# Fitting a nanobody to a bacterial STAS/SEC14 domain protein

The binder covers a largely helical surface of a bacterial STAS/SEC14 domain-containing protein, along with an adjoining loop. Aromatic and aliphatic side chains lie there beside a pair of aspartates. All structures and changes in binding described here come from computation, and none is a laboratory measurement.

Target sequence: MAVTVIEGVDGKAIEVRMNGTLTHEDYQHFVPVIEKRIEQSGKIRLLVILDDFDGWTAGAMWDDIKFDVKHFSDIERLAIVGETKWESAMATFCRPFTTAAIKYFDHAELKAAEEWISEESD

Starting nanobody: QVQLQESGGGLVQAGGSLTLSCAVSGLIDSIIFLGWFRQAPGKEREFVAAISTLGGRTYYTDSVKGRFTISRDNAKNTVFLQMNSLKPEDTAVYYCAALDEDNPETDLPWGDWDYWGQGTQVTVSS

Co-folded model of the target and the binder:
Amino acid sequence: MAVTVIEGVDGKAIEVRMNGTLTHEDYQHFVPVIEKRIEQSGKIRLLVILDDFDGWTAGAMWDDIKFDVKHFSDIERLAIVGETKWESAMATFCRPFTTAAIKYFDHAELKAAEEWISEESD
Amino acid sequence: QVQLQESGGGLVQAGGSLTLSCAVSGLIDSIIFLGWFRQAPGKEREFVAAISTLGGRTYYTDSVKGRFTISRDNAKNTVFLQMNSLKPEDTAVYYCAALDEDNPETDLPWGDWDYWGQGTQVTVSS
């Protein structure tokens, strides 16, 4: 399984760990978990960790686009942790179809990402 | 079945511009990406640009970033490639292509797509 989902404390924060190449099958497994939490809690926060990540298949890109369009305003914060080379690609997939605040963190900054995703809004 | 027909190719001087068009027809409900590939004589076909059919996300190979723009007229099912600042190395046959959602495991960034046009020649003279 290239994707592992860990539901955070408080019901709004979800950690998604991605490794290897993401496929359509991976999205079929993890998207319903995310959608259930949105249904229960409304807006959520995502911590996405790219761990030995190799990218997407075309099917996975399509699934990500569908998710982003469907959940345009359902994500409050999106923290992406990974190698700098993926910053542009992840921003391309996420930015046009979400109102989320998006921040990028290097692997060494994982603690800062966790703190930001858990921060109280004003 | 999806049919793709390119137009707009031709001969242009280096530094010039061309706009390619691709008319898309048929059973297009399951098409997830539309795009352009090119093949120069004696070389392998290479990816140029793609646009998603939902949300209009665009992707470009590095050698054309900033010079080429892919766009789509959803109402008319037409895909465009605006090519500016053309160079002799852009000389190739340009193919419009479409990827069906039934082929979700195509390699990144842009592997074997499902439907292809006949191609239109672009020649850039120095």

Residues are numbered sequentially along each chain, without an antibody numbering scheme. Initially, the nanobody's CDR1 rests on target Met61, Trp62 and Ile65, CDR2 reaches across to Phe93, and CDR3 meets Ala58 and Met61. Each variant is made from, and compared with, the best design so far, called the incumbent.

## 1. L108F

Binder Leu108, in CDR3, only grazes target residues Gly55 to Ala58 and Met61. With L108F, the nanobody is predicted to grip the target better, and this variant becomes the incumbent.

Phe108 packs on target Met61 and forms a backbone hydrogen bond with Trp56. Binder Pro104 also gains a backbone bond to target Ala58. A broad ring suits methionine's flexible, sulfur-containing side chain and may help seat the whole loop.

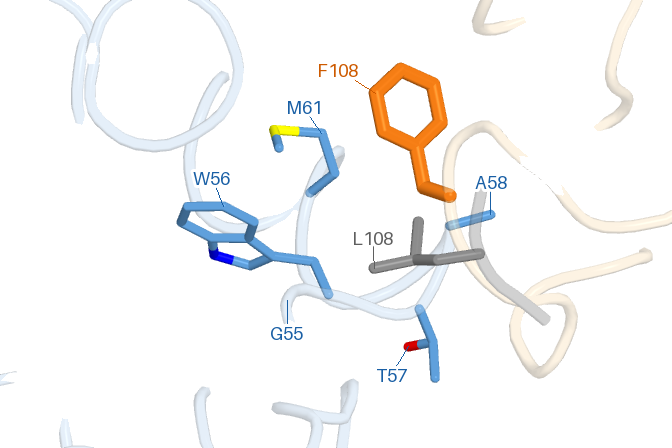
L108F near target Trp56, Ala58 and Met61, with the old side chain gray, the new one orange and target residues blue. Dashes in these pictures mark polar contacts in a single prediction; some don't hold up in repeat predictions, and the text doesn't count them.

## 2. Y59F

In the incumbent, Tyr59 of CDR2 lies against target Met61. The computed verdict on Y59F is beneficial, so the change is kept.

Phe59 touches both Met61 and Phe93 of the target. Binder Phe33 gains contact with target Trp62, and binder Phe108 with target Ala58. Removing the hydroxyl probably lets the ring settle among nonpolar neighbors without burying a polar group.

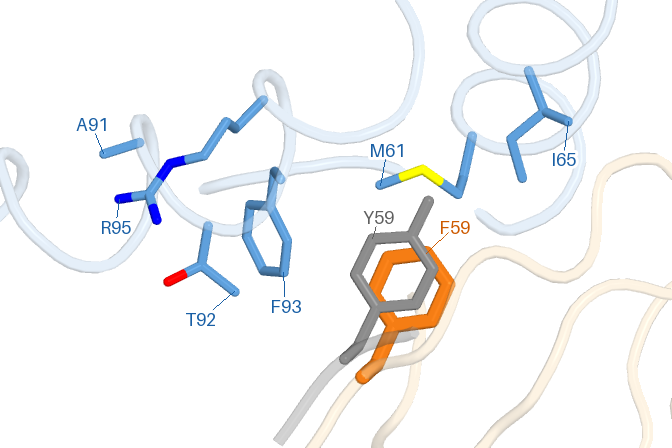
Y59F beside target Met61, Thr92 and Phe93.

## 3. F108V

Binder Phe108 now rests on target Thr57, Ala58 and Met61 while bonding to the Trp56 backbone. F108V is predicted to disfavor complex formation strongly, and phenylalanine stays.

Valine retains the backbone bond and touches target Trp56, Thr57 and Met61, but loses Ala58. Binder Phe33 also parts from target Trp62. A short, branched side chain apparently cannot fill the ring's space.

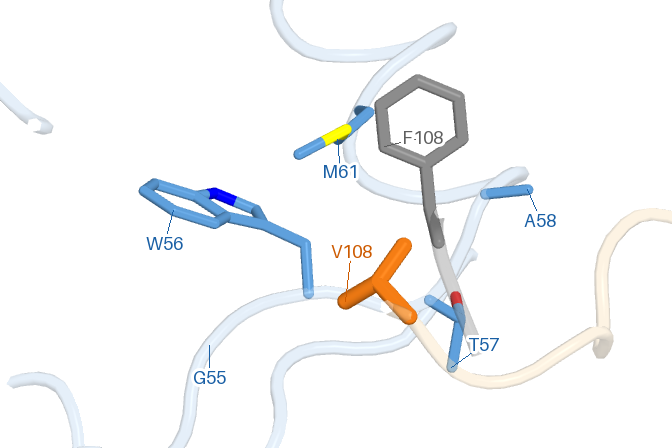
F108V among target Trp56, Thr57, Ala58 and Met61.

## 4. R57H

Arg57 in CDR2 forms salt bridges with target Asp64 and Asp68, hydrogen-bonds to the Phe93 backbone, and packs on Ile65, Phe93 and Phe97. With R57H, the modelled grip is about the same, and the incumbent stands.

Histidine preserves the packing but none of the polar bonds. The salt bridges may contribute little overall, perhaps because these charges interact comparably well with water.

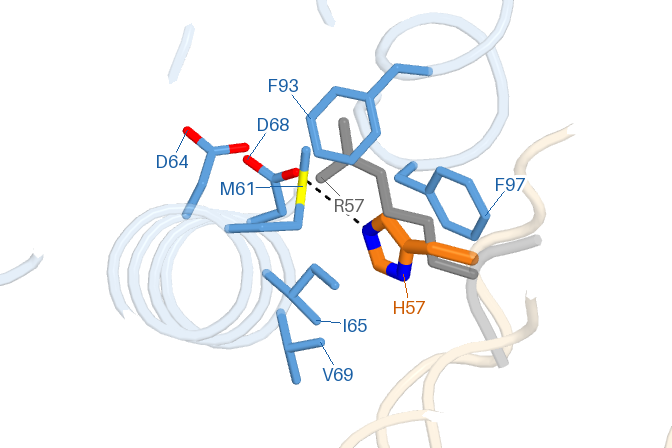
R57H near target Asp64, Ile65, Asp68, Phe93 and Phe97.

## 5. P104M

Pro104 in CDR3 uses its backbone to hydrogen-bond with target Thr57 and Gly59. The predicted verdict on P104M is severely detrimental, and proline is retained.

The variant cannot be placed reliably on the target, so its contacts are unknown. A long side chain may not fit where the two backbones approach so closely.

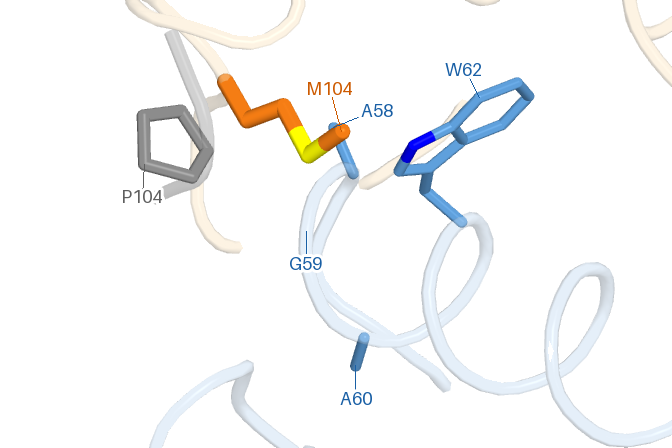
P104M laid onto the incumbent's pose, beside target Ala58, Gly59 and Trp62.

## 6. P104F

P104F puts an aromatic ring in place of the same proline, the partner of target Thr57 and Gly59. The change is expected to disfavor complex formation strongly and is discarded.

Again, no trustworthy arrangement of the complex emerges. Flexible methionine and rigid phenylalanine fare alike, suggesting that hydrophobic bulk is the difficulty.

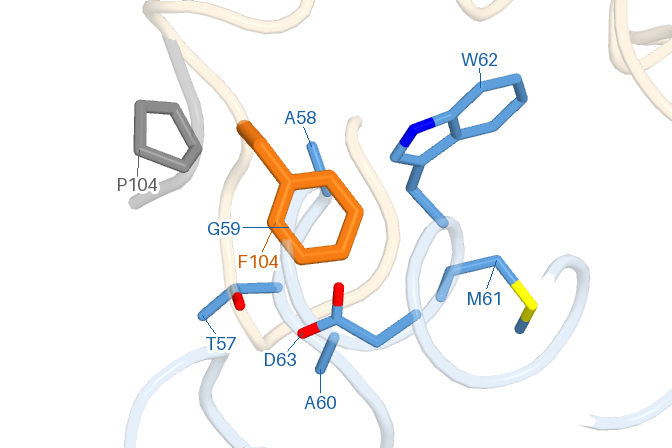
P104F superimposed on the incumbent's pose, near target Thr57, Gly59 and Trp62.

## 7. G55F

Binder Gly55, in CDR2, makes only glancing contact with target Val69 and Phe97. With G55F, the nanobody is predicted to hold the target less well, so glycine remains.

The ring packs on both residues, but neighboring binder Leu54 loses target Val69. The new contact may simply displace an existing one, and the loop may also need glycine's backbone freedom.

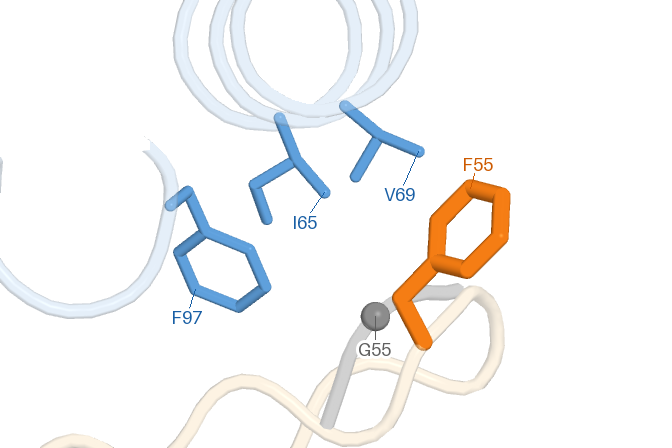
G55F beside target Ile65, Val69 and Phe97.

## 8. F59L

Binder Phe59 spans target Met61 and Phe93. F59L is computed to be detrimental and is not adopted.

Leucine touches only Phe93, and binder Phe33 loses target Trp62. A new hydrogen bond from framework Lys65 to target Ser88 does not make up the difference. Hydrophobicity alone seems insufficient here without the reach of a ring.

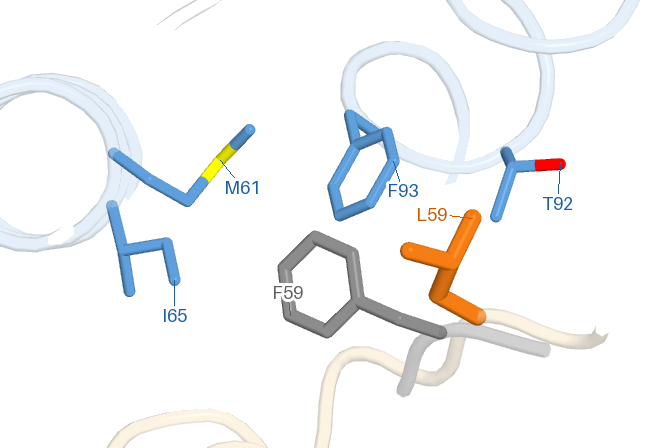
F59L near target Met61, Thr92 and Phe93.

## 9. I32R/P104G

Ile32 in CDR1 packs on target Trp62, while binder Pro104 bonds to target Thr57 and Gly59. I32R/P104G is predicted to favor complex formation, and the double variant becomes the incumbent.

Arg32 still lies against Trp62, a reasonable pairing of a cation with an aromatic ring. Gly104 keeps both backbone bonds and adds one to target Ala58, perhaps because glycine allows a closer approach. Binder Lys65 also bonds to target Ser88. Since the changes arrive together, neither can be credited alone.

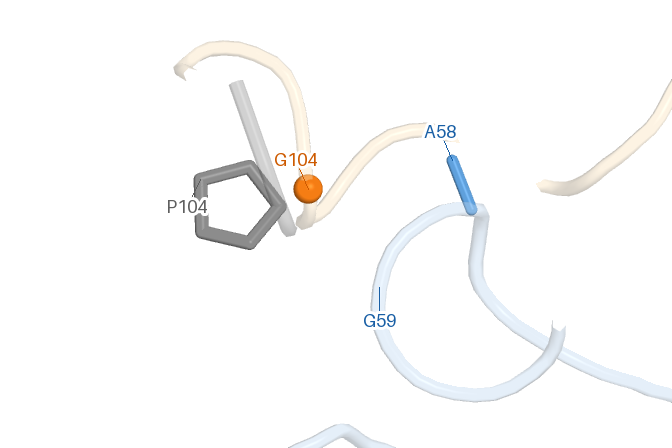
P104G beside target Ala58 and Gly59.

## 10. S52A

Ser52 in CDR2 just brushes target Ile65. With S52A, the predicted grip is essentially unchanged, and serine stays.

Alanine makes the same faint contact, while binder Arg57 loses its packing and hydrogen bond with target Phe93. Neither those interactions nor the serine hydroxyl appears essential.

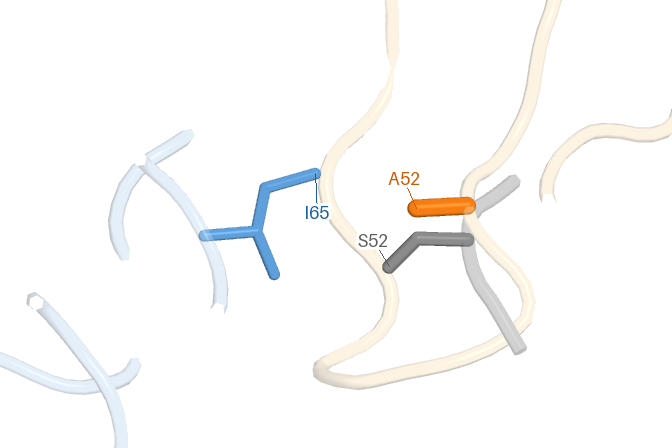
S52A next to target Ile65.

## 11. F108L

F108L restores the original leucine where binder Phe108 packs on target Ala58 and Met61 and bonds to the Trp56 backbone. The modelled verdict is detrimental, so the ring is kept.

Leucine retains all these partners, and binder Phe33 even gains target Ala58, so the contacts do not explain the decline. Together with variants 1 and 3, however, the result suggests that the larger, flat side chain fits best.

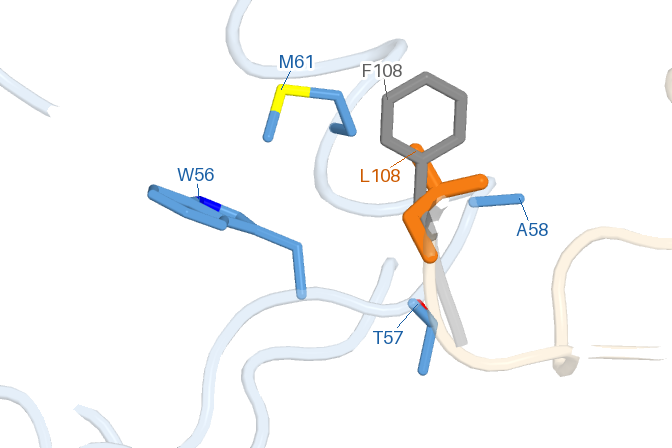
F108L among target Trp56, Thr57, Ala58 and Met61.

## 12. D107I

Asp107 in CDR3 skirts target Thr21, Trp56 and Thr57. D107I is expected to leave complex formation largely unaffected, and the incumbent is unchanged.

Isoleucine stays equally peripheral, probably explaining why the loss of charge matters little. Elsewhere, binder Arg57 loses its hydrogen bond to target Phe93, and binder Phe59 its packing there.

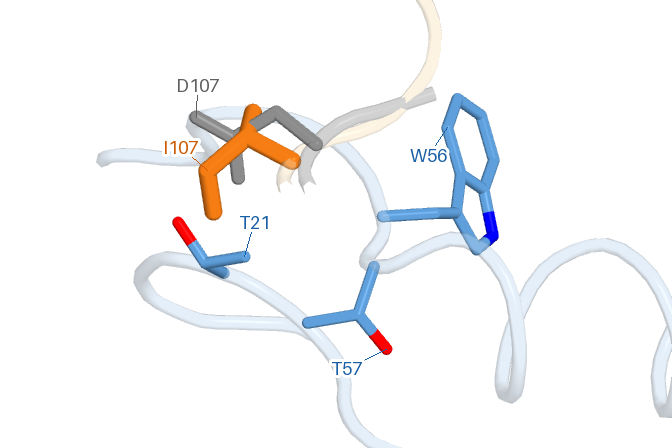
D107I near target Thr21, Trp56 and Thr57.

## 13. W110G

Trp110 in CDR3 touched target Met61 in the starting design but has no persistent contact in the incumbent. With W110G, the computed grip is much the same, and tryptophan is left in place.

Glycine makes no lasting contact either. The position seems to lie outside the working interface, though this says little about its role in folding.

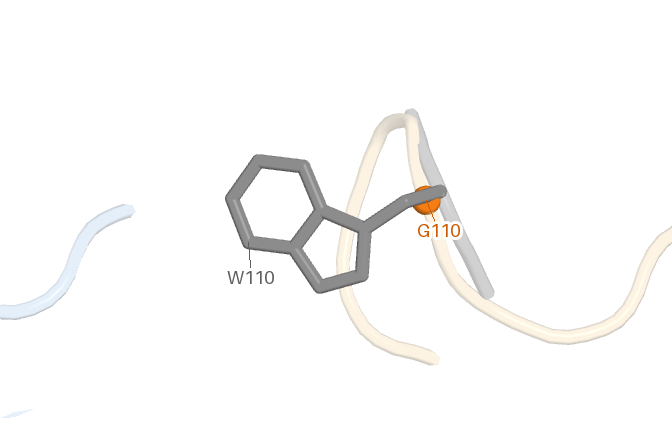
W110G, with no target residue close enough to draw.

## 14. G104D

Binder Gly104 makes backbone hydrogen bonds with target Thr57, Ala58 and Gly59. The predicted effect of G104D is inconsequential, so glycine remains.

Aspartate gives up the Ala58 bond, keeps the other two and packs on Gly59. Glycine is therefore not obligatory: a short polar side chain appears to fit where methionine and phenylalanine, tried in an earlier incumbent, did not.

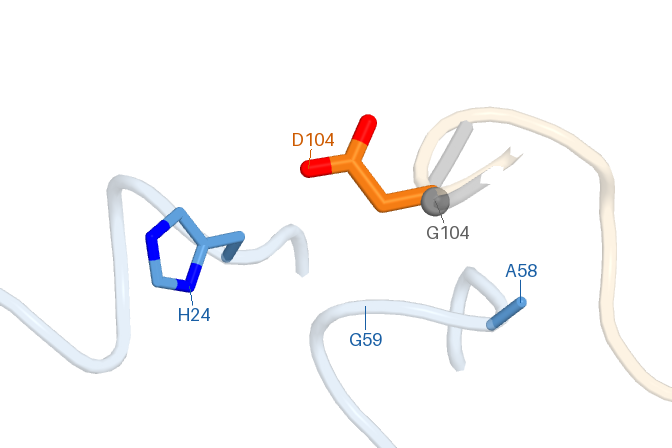
G104D near target His24, Ala58 and Gly59.

## 15. E105D/D107I

In CDR3, Glu105 grazes target Thr57, and Asp107 grazes Thr21, Trp56 and Thr57. E105D/D107I is predicted to leave complex formation about as favorable as before and is not carried forward.

Both replacements remain at the margin, and binder Arg57 stops packing on target Phe93. Shortening one acid and removing the other probably matters little because neither has a close partner.

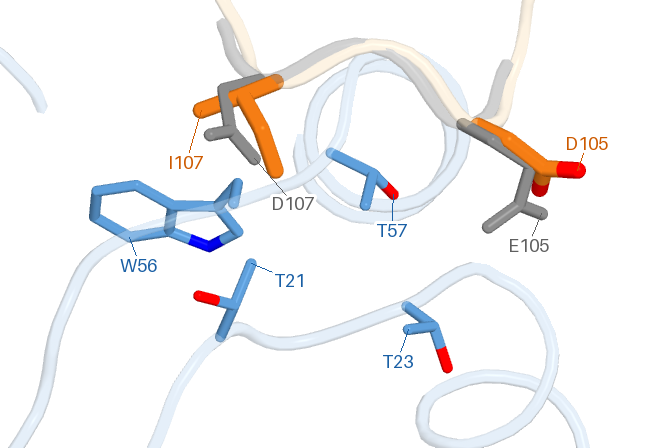
E105D/D107I near target Thr21, Thr23, Trp56 and Thr57.

## 16. D107I/W110G

Binder Asp107 lightly touches target Thr21, Trp56 and Thr57, while binder Trp110 has no regular partner. With D107I/W110G, the nanobody is expected to grip about equally well, and the incumbent holds.

Neither new residue engages the target further. The pair behaves as each change did alone, consistent with two peripheral positions.

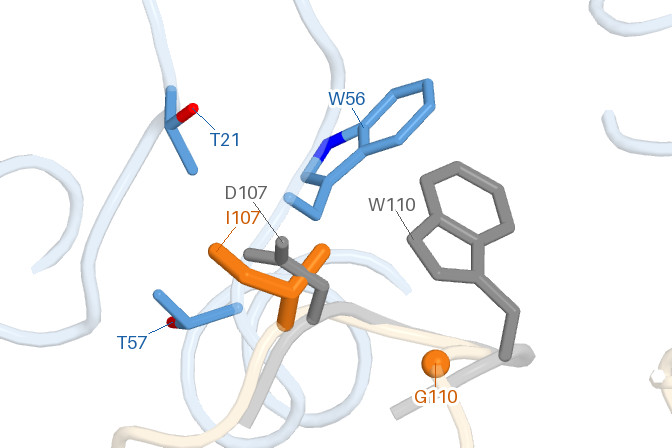
D107I/W110G with target Thr21, Trp56 and Thr57.

## 17. R32Y

Binder Arg32 lies against target Trp62. The computed verdict on R32Y is neutral, and arginine stays.

Tyrosine also packs on Trp62, while binder Phe33 trades that residue for target Ala58. An aromatic ring seems to serve as well as arginine, so positive charge is probably unnecessary here.

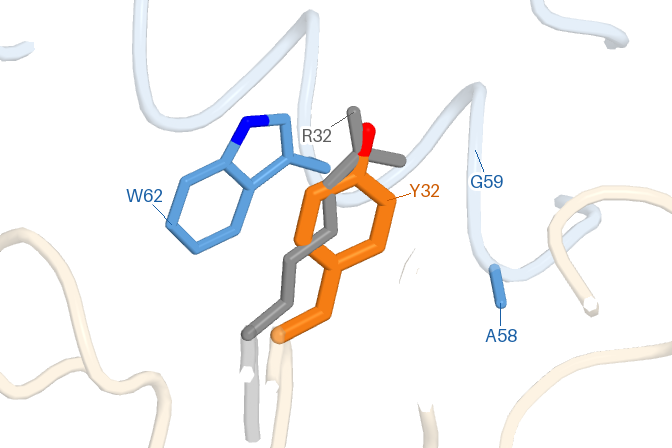
R32Y near target Ala58, Gly59 and Trp62.

## What the target asks of a binder

The best design is variant 9, carrying I32R/Y59F/P104G/L108F. It is predicted to bind far better than the starting nanobody, with a confidently modelled interface.

Final nanobody: QVQLQESGGGLVQAGGSLTLSCAVSGLIDSIRFLGWFRQAPGKEREFVAAISTLGGRTFYTDSVKGRFTISRDNAKNTVFLQMNSLKPEDTAVYYCAALDEDNGETDFPWGDWDYWGQGTQVTVSS

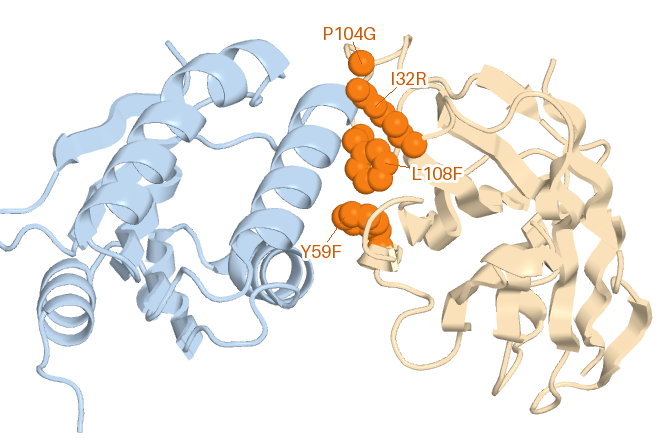
The final complex, with the target pale blue, the binder pale orange and side chains that differ from the start as orange spheres.

The predictions favor a nonpolar core around target Met61, with phenylalanine at binder positions 59 and 108. Leucine is poorer at both, as are tyrosine at 59 and, markedly, valine at 108. Binder Phe33 and Leu54, neither of which was varied, extend this core over target Trp62 and Ile65.

They also favor a close fit between the CDR3 backbone, at positions 104, 106 and 108, and target Trp56 to Gly59. Glycine or aspartate suits binder position 104. Arginine or tyrosine can cover target Trp62 from position 32, and histidine can replace binder Arg57 despite the lost salt bridges. Binder positions 52, 105, 107 and 110 tolerate the changes tried. The changes to avoid are those that shrink the two core rings, put a ring at position 55 or place hydrophobic bulk at position 104.